The target was the 15 kDa excretory/secretory protein of Haemonchus.

Target sequence: MFFAFAVLLIALATREAYGESQLNTKFILGSGNQVMFENINKEYNTHLKWDDDLAAKAMVEAVRPHYRLLWNTGDYFTIRNDKLFTKRYVGPLEEKVRLVLLNPFKKYADKLRQLPEGTTYGCNGFFDTDTMPNDNYLYVACVYNIPN

Starting minibinder sequence: DDDDDDDDDDDDLTEEEKERRREFKQRLGENPGFVRLFNLLEKFDKKFKKFKKELKEAKTEEDKEKLKKKVKKEEAKFFARFRRMLEELQERQ

This is the structural model for those sequences.
């Protein structure tokens, strides 16, 4: 049973990554990067539980234009940022994601540490390589739902 | 006072980087696929604002429960359509 379960998990992860990595110029970070986001978030709080629905919401929040009045204000705690990377900046995706999240995670570090047990969350992003001739653009968002 | 830009006091941004961010957003507005996506977001935001107002004005818990179910249904429709539009953007590249 354990072997079949591990194979299923690997197949699911590769399917998600494959679907999103089919972009020639753009891709969605998606749940194929769940472990990366979990590693980043557990540096602040080890009680957070991943939620695929919140990751879907995070995708919408990540690609939102510069207006912050949109749909996700009010009921959830959201961290969102975006950065330009010159196309000459070679490095792994996780390094770029950490750079995008650096300032907002510093700003909200105490809040992240104080999120109570039972808090669920999801993160997502979009990597745009098409819009600018010499730059890539990375959007990232994390959405947290505090139980009550 | 104006704290609409304080949440992301991107203190490390150069003026050149700010200008390139503005250029990026301008170019996005010229991409028909993204324009359709952003129009969908705007329509949903208006609908969600309306739902929040209706929830505030609801008189009974039964009415609130009906509205919450309606919001979930509309949210599911939105996410399905949003994902489909993103997939179409992927296929065109």
């Amino acid at each position: 049973m354990f072997f079949a379960f591990a194979v299923l998990l690997i197949a699911l992860a590769t399917r998600e990554a494959y679907g999103e990595s089919q972009l020639n110029t753009k891709f969605i970070l998606g749940s194929g990067n769940q472990v990366m986001f979990e590693n980043i978030n557990k540096e602040y709080n080890t009680h957070l539980k991943w939620d695929d629905d919140l990751a879907a919401k995070a995708m919408v929040e990540a690609v939102r234009p510069h207006y912050r009045l949109l749909w996700n204000t009010g009921d959830y705690f959201t961290i969102r940022n975006d950065k330009l990377f010159t196309k000459r900046y070679v490095g792994p995706l996780e390094e770029k994601v950490r750079l995008v999240l650096l300032n907002p995670f510093k700003k909200y570090a105490d809040k992240l540490r104080q999120l109570p047990e039972g808090t669920t969350y999801g993160c997502n992003g979009f990597f745009d390589t098409d819009t600018m001739p010499n730059d890539n653009y990375l959007y990232v968002a994390c959405v947290y739902n505090i139980p009550n | 006072d104006d704290d609409d830009d304080d949440d992301d006091d991107d203190d490390d941004l150069t003026e050149e980087e700010k200008e390139r961010r503005r250029e990026f957003k301008q170019r996005l507005g010229e991409n028909p696929g993204f324009v359709r996506l952003f129009n969908l977001l705007e329509k949903f935001d208006k609908k969600f604002k309306k739902f929040k107002k209706e929830l505030k004005e609801a008189k009974t818990e039964e009415d609130k429960e009906k509205l919450k179910k309606k919001v979930k249904k509309e949210e599911a429709k939105f996410f399905a359509r949003f994902r489909r539009m993103l997939e179409e953007l992927q296929e065109r590249q």

All structures and outcomes described here were computed predictions, and none was measured in a laboratory.

The first design placed Phe34→Thr and Lys52→Leu in the binder and was predicted to bind far more poorly than the start, which remained the working design. Phe34, on helix 2, had rested against target Lys26 and Phe126, while binder Lys52 had no steady partner. The variant could not be placed reliably on the target, so the lost aromatic packing was only a possible cause.

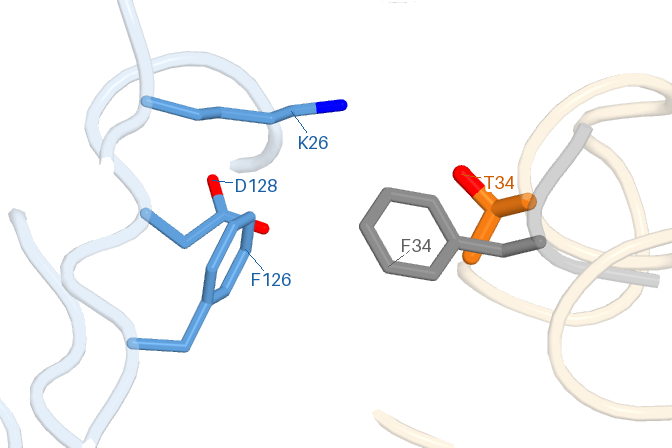
Phe34→Thr is overlaid on the earlier pose near target Lys26, Phe126 and Asp128, with the old side chain gray, the new one orange and target residues blue. The close-ups each come from a single predicted structure, whose polar contacts are dashed; the discussion ignores those that don't recur across predictions.

For Phe24→Tyr and Leu28→Ile, both on helix 1, the computed effect on binding was strongly favorable. Tyr24 kept the old ring's packing against target Asp128, Thr131, Met132, Tyr137 and Tyr139 and added hydrogen bonds to Asp128 and Tyr139. Binder position 28 only grazed the target before and after, so the hydroxyl, finding polar partners beside an already buried ring, was the likelier contributor. Both mutations entered the working design.

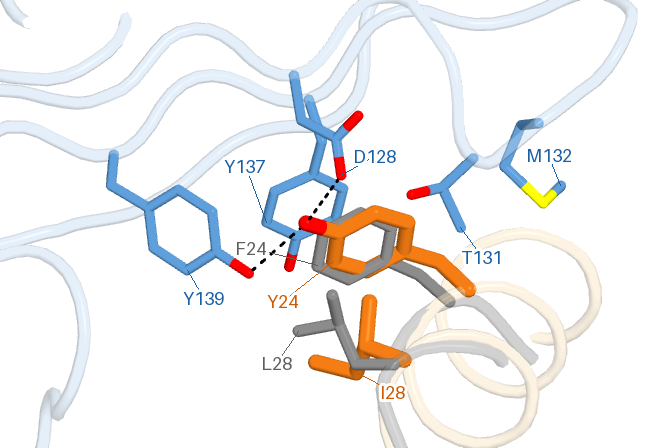
Phe24→Tyr and Leu28→Ile are shown with target Asp128, Thr131, Met132, Tyr137 and Tyr139.

Binding was next modelled for Phe34→Thr, Glu42→Tyr, Phe48→Leu and Phe79→Tyr, and the result was a large loss. Thr34 gave up target Phe126, Leu48 moved from target Trp71 to Leu69 and Thr73, and Tyr79 kept target Lys57 and Val60 but lost Ala56 and Trp71. The binder shifted, and new packing between its Tyr42 and target Tyr67 apparently could not compensate.

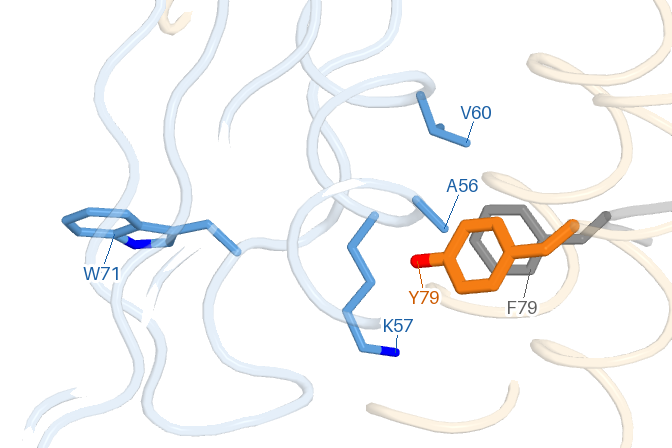
Phe79→Tyr is shown with target Ala56, Lys57, Val60 and Trp71.

With Phe44→Leu and Leu86→Gln in place, predicted binding fell sharply. Leu44 still met target Trp71. On helix 3, however, Leu86 had lain against target Ile28, Met59 and Phe126, and glutamine merely brushed Ile28 in an altered pose. A polar amide probably suited this hydrophobic patch poorly.

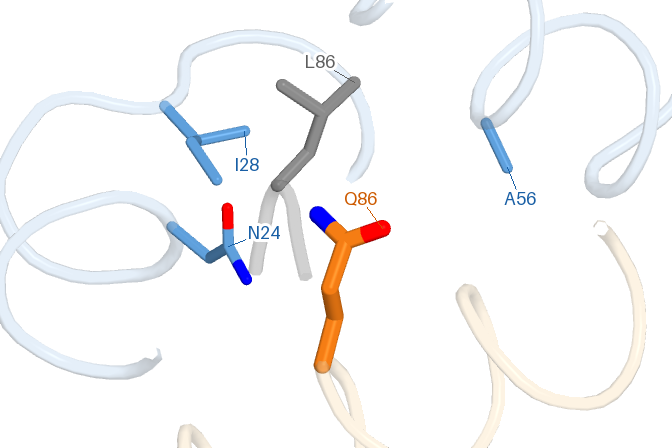
Leu86→Gln is shown near target Asn24, Ile28 and Ala56, with the old binder laid onto the new pose.

Together, Arg20→Gly, Leu37→Tyr, Leu41→Tyr and Gln90→Trp were predicted to weaken binding. Gly20 forfeited a salt bridge to target Asp135, and glycine also tends to destabilize helices. Tyr37 hydrogen-bonded to the backbone of target Val60 and Val63, Tyr41 added target Pro65, and Trp90 exchanged target Ile28 for Lys26. Yet the pose moved, parting binder Phe34 from target Phe126, so the larger rings may have gained contacts at the expense of existing ones.

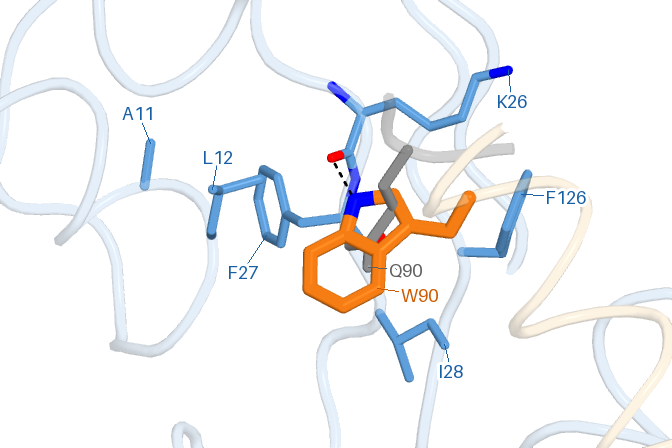
Gln90→Trp is shown with target residues including Lys26, Phe27, Ile28 and Phe126.

Following Ile28→Phe, Phe38→Leu and Phe82→Val in the binder, the modelled complex showed severely impaired binding. Phe82 had covered target Met59, Val60 and Val63, whereas the other mutated residues had made only glancing contact. No dependable pose emerged, but a short, branched valine plausibly could not fill the space left by the ring.

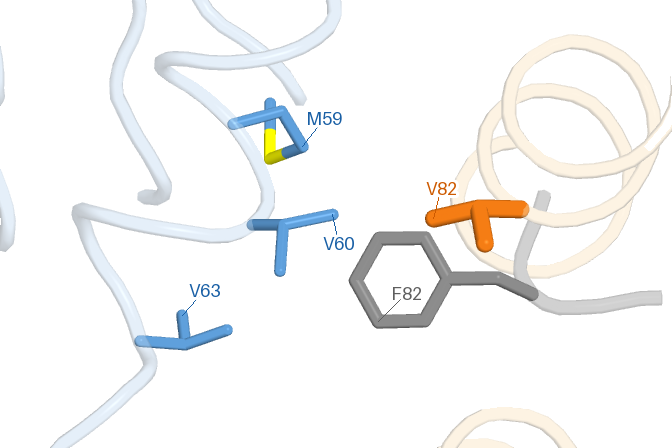
Phe82→Val is shown with target Met59, Val60 and Val63.

A design carrying Tyr24→Phe, Lys25→Arg and Phe82→Tyr was predicted to be a much poorer binder than the working design. Phe24 retained its packing but lost the hydrogen bonds to target Asp128 and Tyr139, and Arg25 did not maintain lysine's salt bridge to target Asp82. Tyr82 bonded to the backbone of target Met59 but ceased packing against Met59 and Val63. Any of these losses could have mattered.

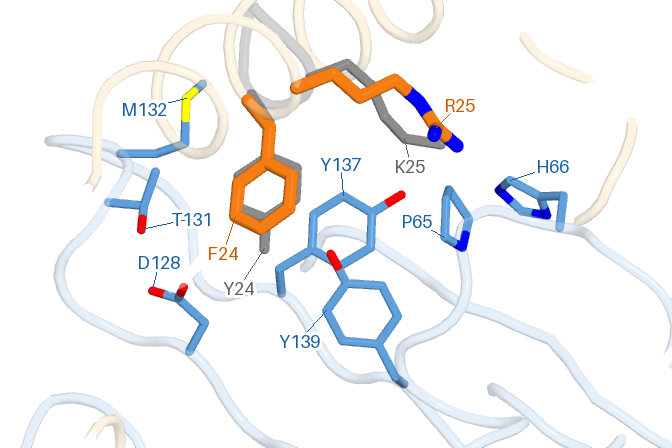
Tyr24→Phe and Lys25→Arg are shown with target residues including Pro65, His66, Asp128 and Tyr139.

The expected effect of Arg27→Leu, Glu42→Asp and Phe78→Ala on binding was unfavorable. Leu27 still touched target Thr131 but could not donate arginine's hydrogen bond to its backbone, and Ala78 no longer reached target Val60. These losses seemingly outweighed a new contact between binder Asp42 and target Tyr67.

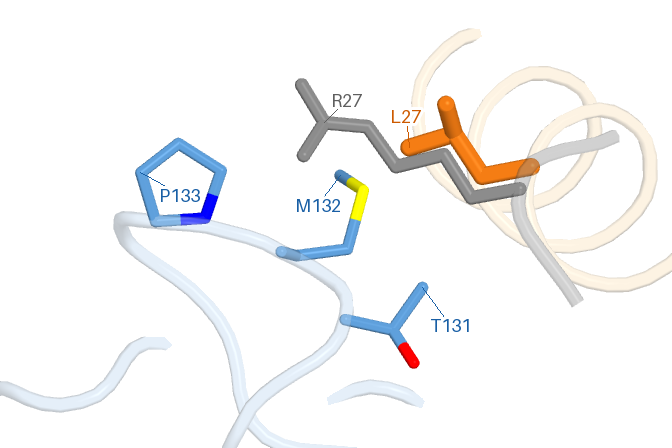
Arg27→Leu is shown with target Thr131, Met132 and Pro133.

When binding was computed for Asp5→Tyr, Phe44→His and Arg83→Phe, the result was a gain. Arg83 had lacked a steady partner, whereas Phe83 settled against target Ala56 and Met59, plausibly widening the hydrophobic face of helix 3. Tyr5, in the binder's acidic N-terminal tail, lightly touched target residues including Lys107 and Tyr108. His44 let go of target Trp71, suggesting that this contact was dispensable. All three mutations were carried forward.

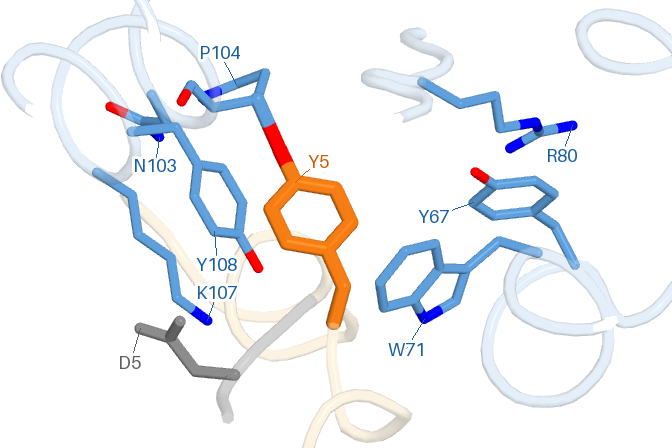
Asp5→Tyr is shown near target Tyr67, Arg80, Lys107 and Tyr108, with the old binder laid onto the new pose.

With Asp6→Gln and Asp12→Glu in the tail, predicted binding stayed about level. Position 6 remained without a steady partner. The longer Glu12 formed a hydrogen bond to target Asn103, while binder Leu41 lost target Arg64, and the exchanges brought no evident net benefit. Neither mutation was kept.

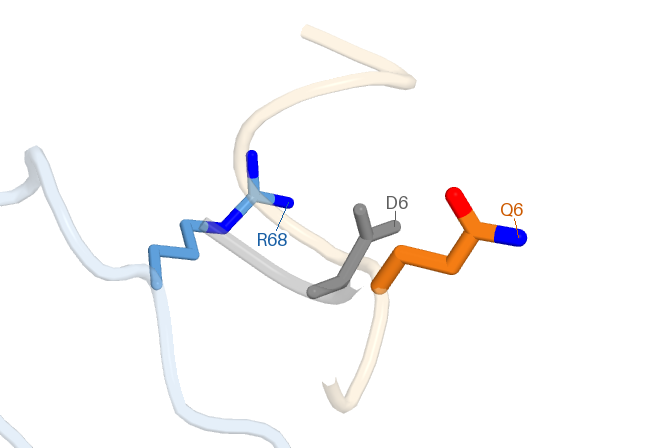
Asp6→Gln is shown with target Arg68.

The mutations Tyr5→Gln, Glu23→Met and Gln90→Asn left modelled binding much as it was, and were not retained. Met23 lay against target Met132 as glutamate had, and Asn90 kept target Phe27 while trading Ile28 for Lys26. Gln5 lost tyrosine's faint contacts, which hinted that they had contributed little to the earlier gain.

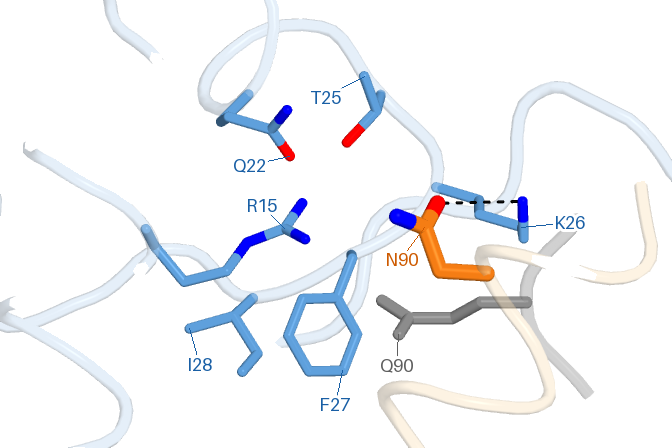
Gln90→Asn is shown with target residues including Thr25, Lys26, Phe27 and Ile28.

After Arg21→Lys and Leu86→Gln, the complex showed impaired binding in the prediction. Lys21 stayed against target Tyr137 but lost both the hydrogen bond to it and the salt bridge to target Asp82, so charge alone apparently did not replace arginine's reach and geometry. Gln86 kept target Ile28 and Phe126 but lost Met59, again thinning the packing at that patch.

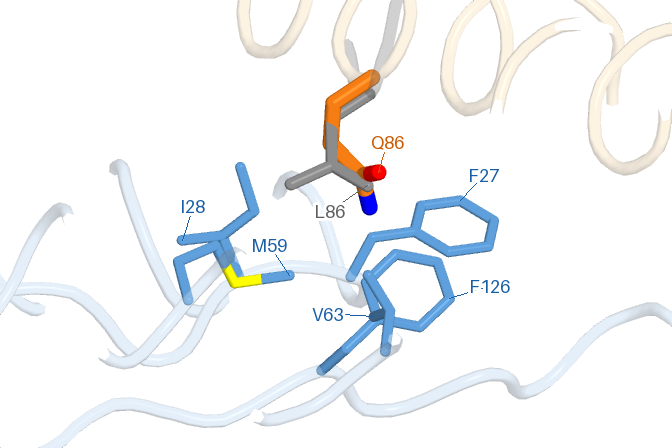
Leu86→Gln is shown with target Phe27, Ile28, Met59, Val63 and Phe126.

Arg21→Gln, Arg27→Gln, Phe34→Ile and Gln90→Ala gave a design expected to bind less well than the working design. The glutamines lost the arginines' polar links to target Asp82, Tyr137 and the Thr131 backbone. Ile34 fell away from target Phe126, and Ala90 from target Phe27 and Ile28. With the pose also displaced, no single mutation could be blamed.

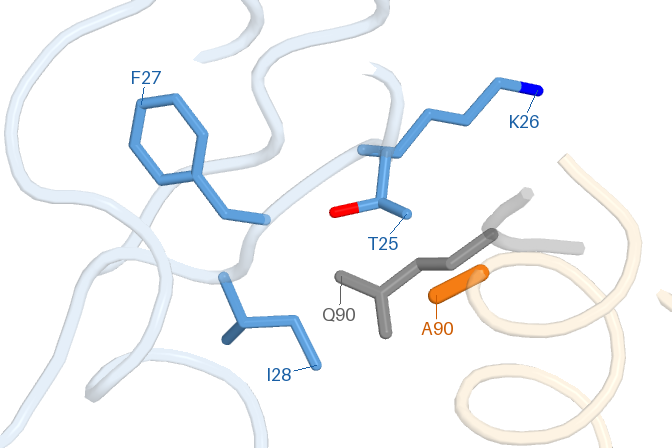
Gln90→Ala is shown with target Thr25, Lys26, Phe27 and Ile28.

For Asp2→Gly, Phe38→Met, Leu86→Lys and Arg92→Asn, the predicted effect on binding was unfavorable. Binder positions 2 and 92 had no lasting contacts in either form, and Met38 moved from target Pro65 to Val63 as the pose changed. Lys86 retained target Ile28 and Met59 but lost Phe126. Its aliphatic stem may have partly imitated leucine while bringing a charge to a nonpolar surface.

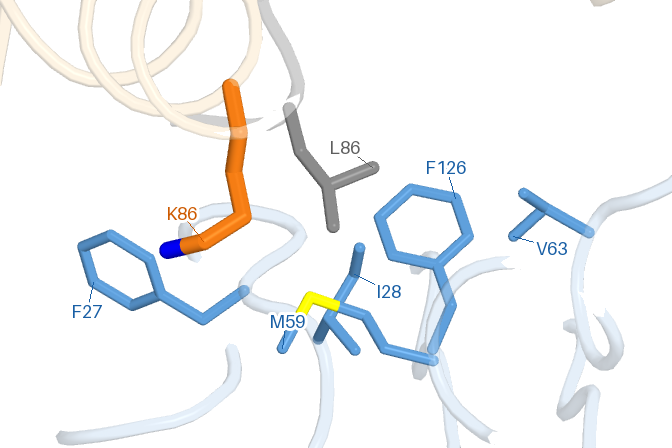
Leu86→Lys is shown with target Phe27, Ile28, Met59, Val63 and Phe126.

Modelling the binding of the Leu37→Gln, Glu75→Ala, Phe78→Trp and Phe82→Tyr design revealed a large loss. Position 37 remained peripheral, and Trp78 still met target Val60. Ala75, however, removed a salt bridge to target Lys57, and Tyr82 again lost packing against target Met59 and Val63 in a shifted pose. The hydroxyl that seemed useful at binder position 24 appeared ill suited to these hydrophobic neighbors.

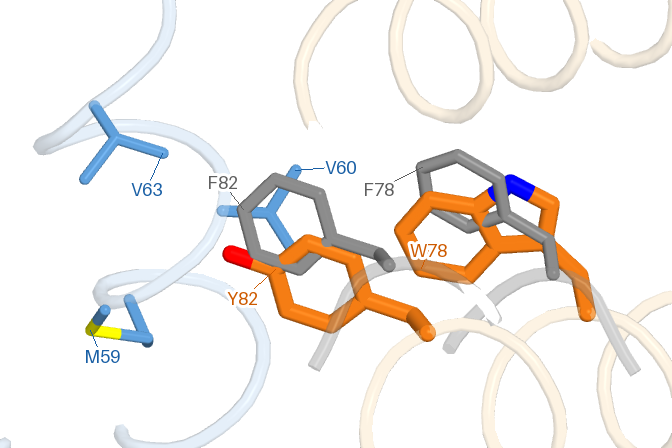
Phe82→Tyr and Phe78→Trp are shown with target Met59, Val60 and Val63.

With Ile28→Arg, Phe48→Gln, Phe79→Leu and Gln90→Ile in the binder, predicted binding rose. Arg28 turned a marginal contact into a hydrogen bond with target Tyr139. Phe48 had by then no steady partner, whereas Gln48 lay against target Leu70 and hydrogen-bonded to Asn72. Ile90 kept target Phe27 and Ile28 and added Phe126, a plausible match of nonpolar surfaces.

The pose shifted, and the binder's tail engaged target Arg68, Phe77 and Lys111. Together these gains apparently outweighed looser packing at binder Leu79 and lost polar links from binder Lys25, Arg27 and Asp45. All four mutations joined the working design.

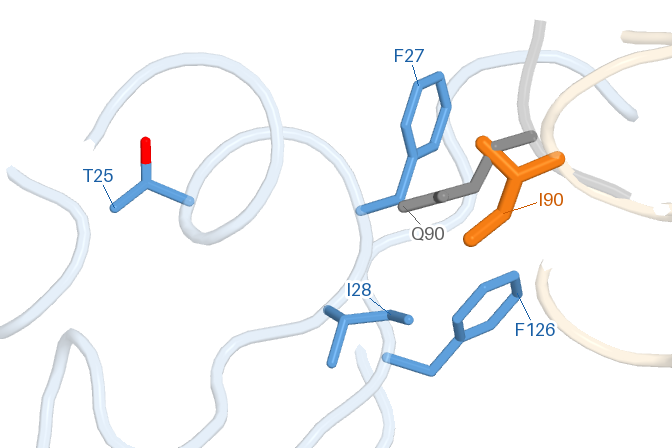
Gln90→Ile is shown with target Thr25, Phe27, Ile28 and Phe126.

Asp1→Asn, Asp8→Glu, Glu23→Ala and Lys69→Ala were computed to leave binding essentially unchanged. Asn1 replaced a salt bridge to target Arg68 with a hydrogen bond, and Glu8 avoided aspartate's close approach to the like-charged target Asp82, though other tail contacts lapsed. Ala23 largely withdrew from target Met132, and binder position 69 stayed clear of the interface. Small gains and losses may have cancelled, and the working design stood.

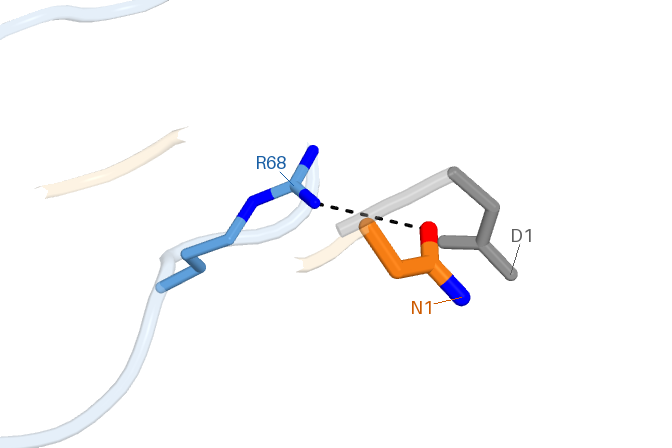
Asp1→Asn is shown with target Arg68.

Following Phe38→Gln, Lys52→Phe and Leu86→Arg, the predicted complex showed greatly impaired binding. Gln38 preserved contact with target Pro65, Phe52 moved from target Leu70 to Asn72, and the tail's contacts rearranged. Arg86, like lysine before it, held target Ile28 and Met59 but lost Phe126, consistent with a preference for an uncharged, nonpolar side chain there.

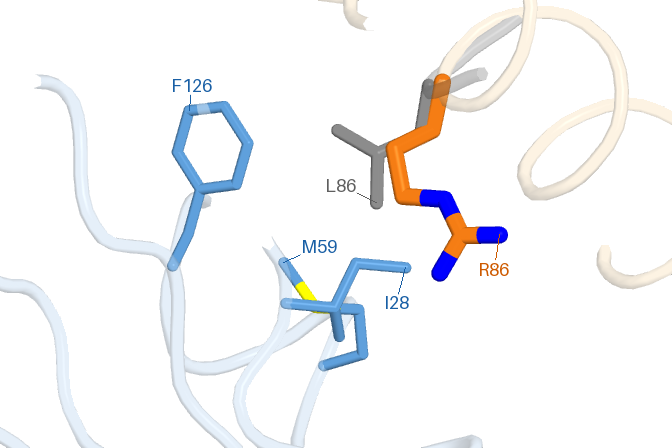
Leu86→Arg is shown with target Ile28, Met59 and Phe126.

The best design overall therefore carried Asp5→Tyr, Phe24→Tyr, Leu28→Arg (by way of Ile), Phe44→His, Phe48→Gln, Phe79→Leu, Arg83→Phe and Gln90→Ile. It was predicted to bind far better than the start, and its interface was modelled with confidence.

Final sequence: DDDDYDDDDDDDLTEEEKERRREYKQRRGENPGFVRLFNLLEKHDKKQKKFKKELKEAKTEEDKEKLKKKVKKEEAKFLARFFRMLEELIERQ

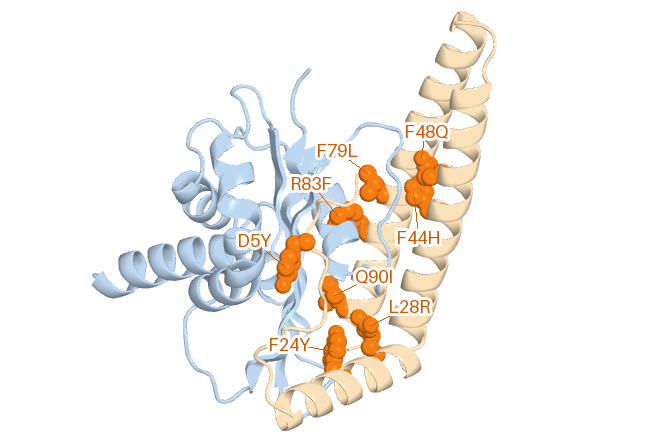
The final complex is shown with the target pale blue, the binder pale orange and the side chains that differ from the start as orange spheres.

Because mutations always came in groups, the preferences of individual positions remained inferences. On binder helix 3, the predictions favored a hydrophobic face: Phe78, Phe82 and Phe83 over target Ala56, Met59, Val60 and Val63, and the aliphatic Leu86 and Ile90 around target Ile28 and Phe126. Binder Glu75 flanked this face by pairing with target Lys57, and helix 2 supplied the Phe34 ring against target Phe126.

Elsewhere, the predictions favored well-placed polar groups. Binder Tyr24 combined ring packing with hydrogen bonds to target Asp128 and Tyr139, while Arg20, Arg21 and Arg28 reached target Asp135, Asp82 and Tyr139, respectively. The amide of binder Gln48 met target Asn72, and the acidic tail lay along basic target residues, although the tail tolerated several substitutions, as did binder position 23.

The designs to avoid, by these predictions, were those that put a polar or charged residue at binder position 86, replaced Phe82 with valine or tyrosine, removed the ring at position 34 or 78, or stripped helix 1 of its arginines or the Tyr24 hydroxyl.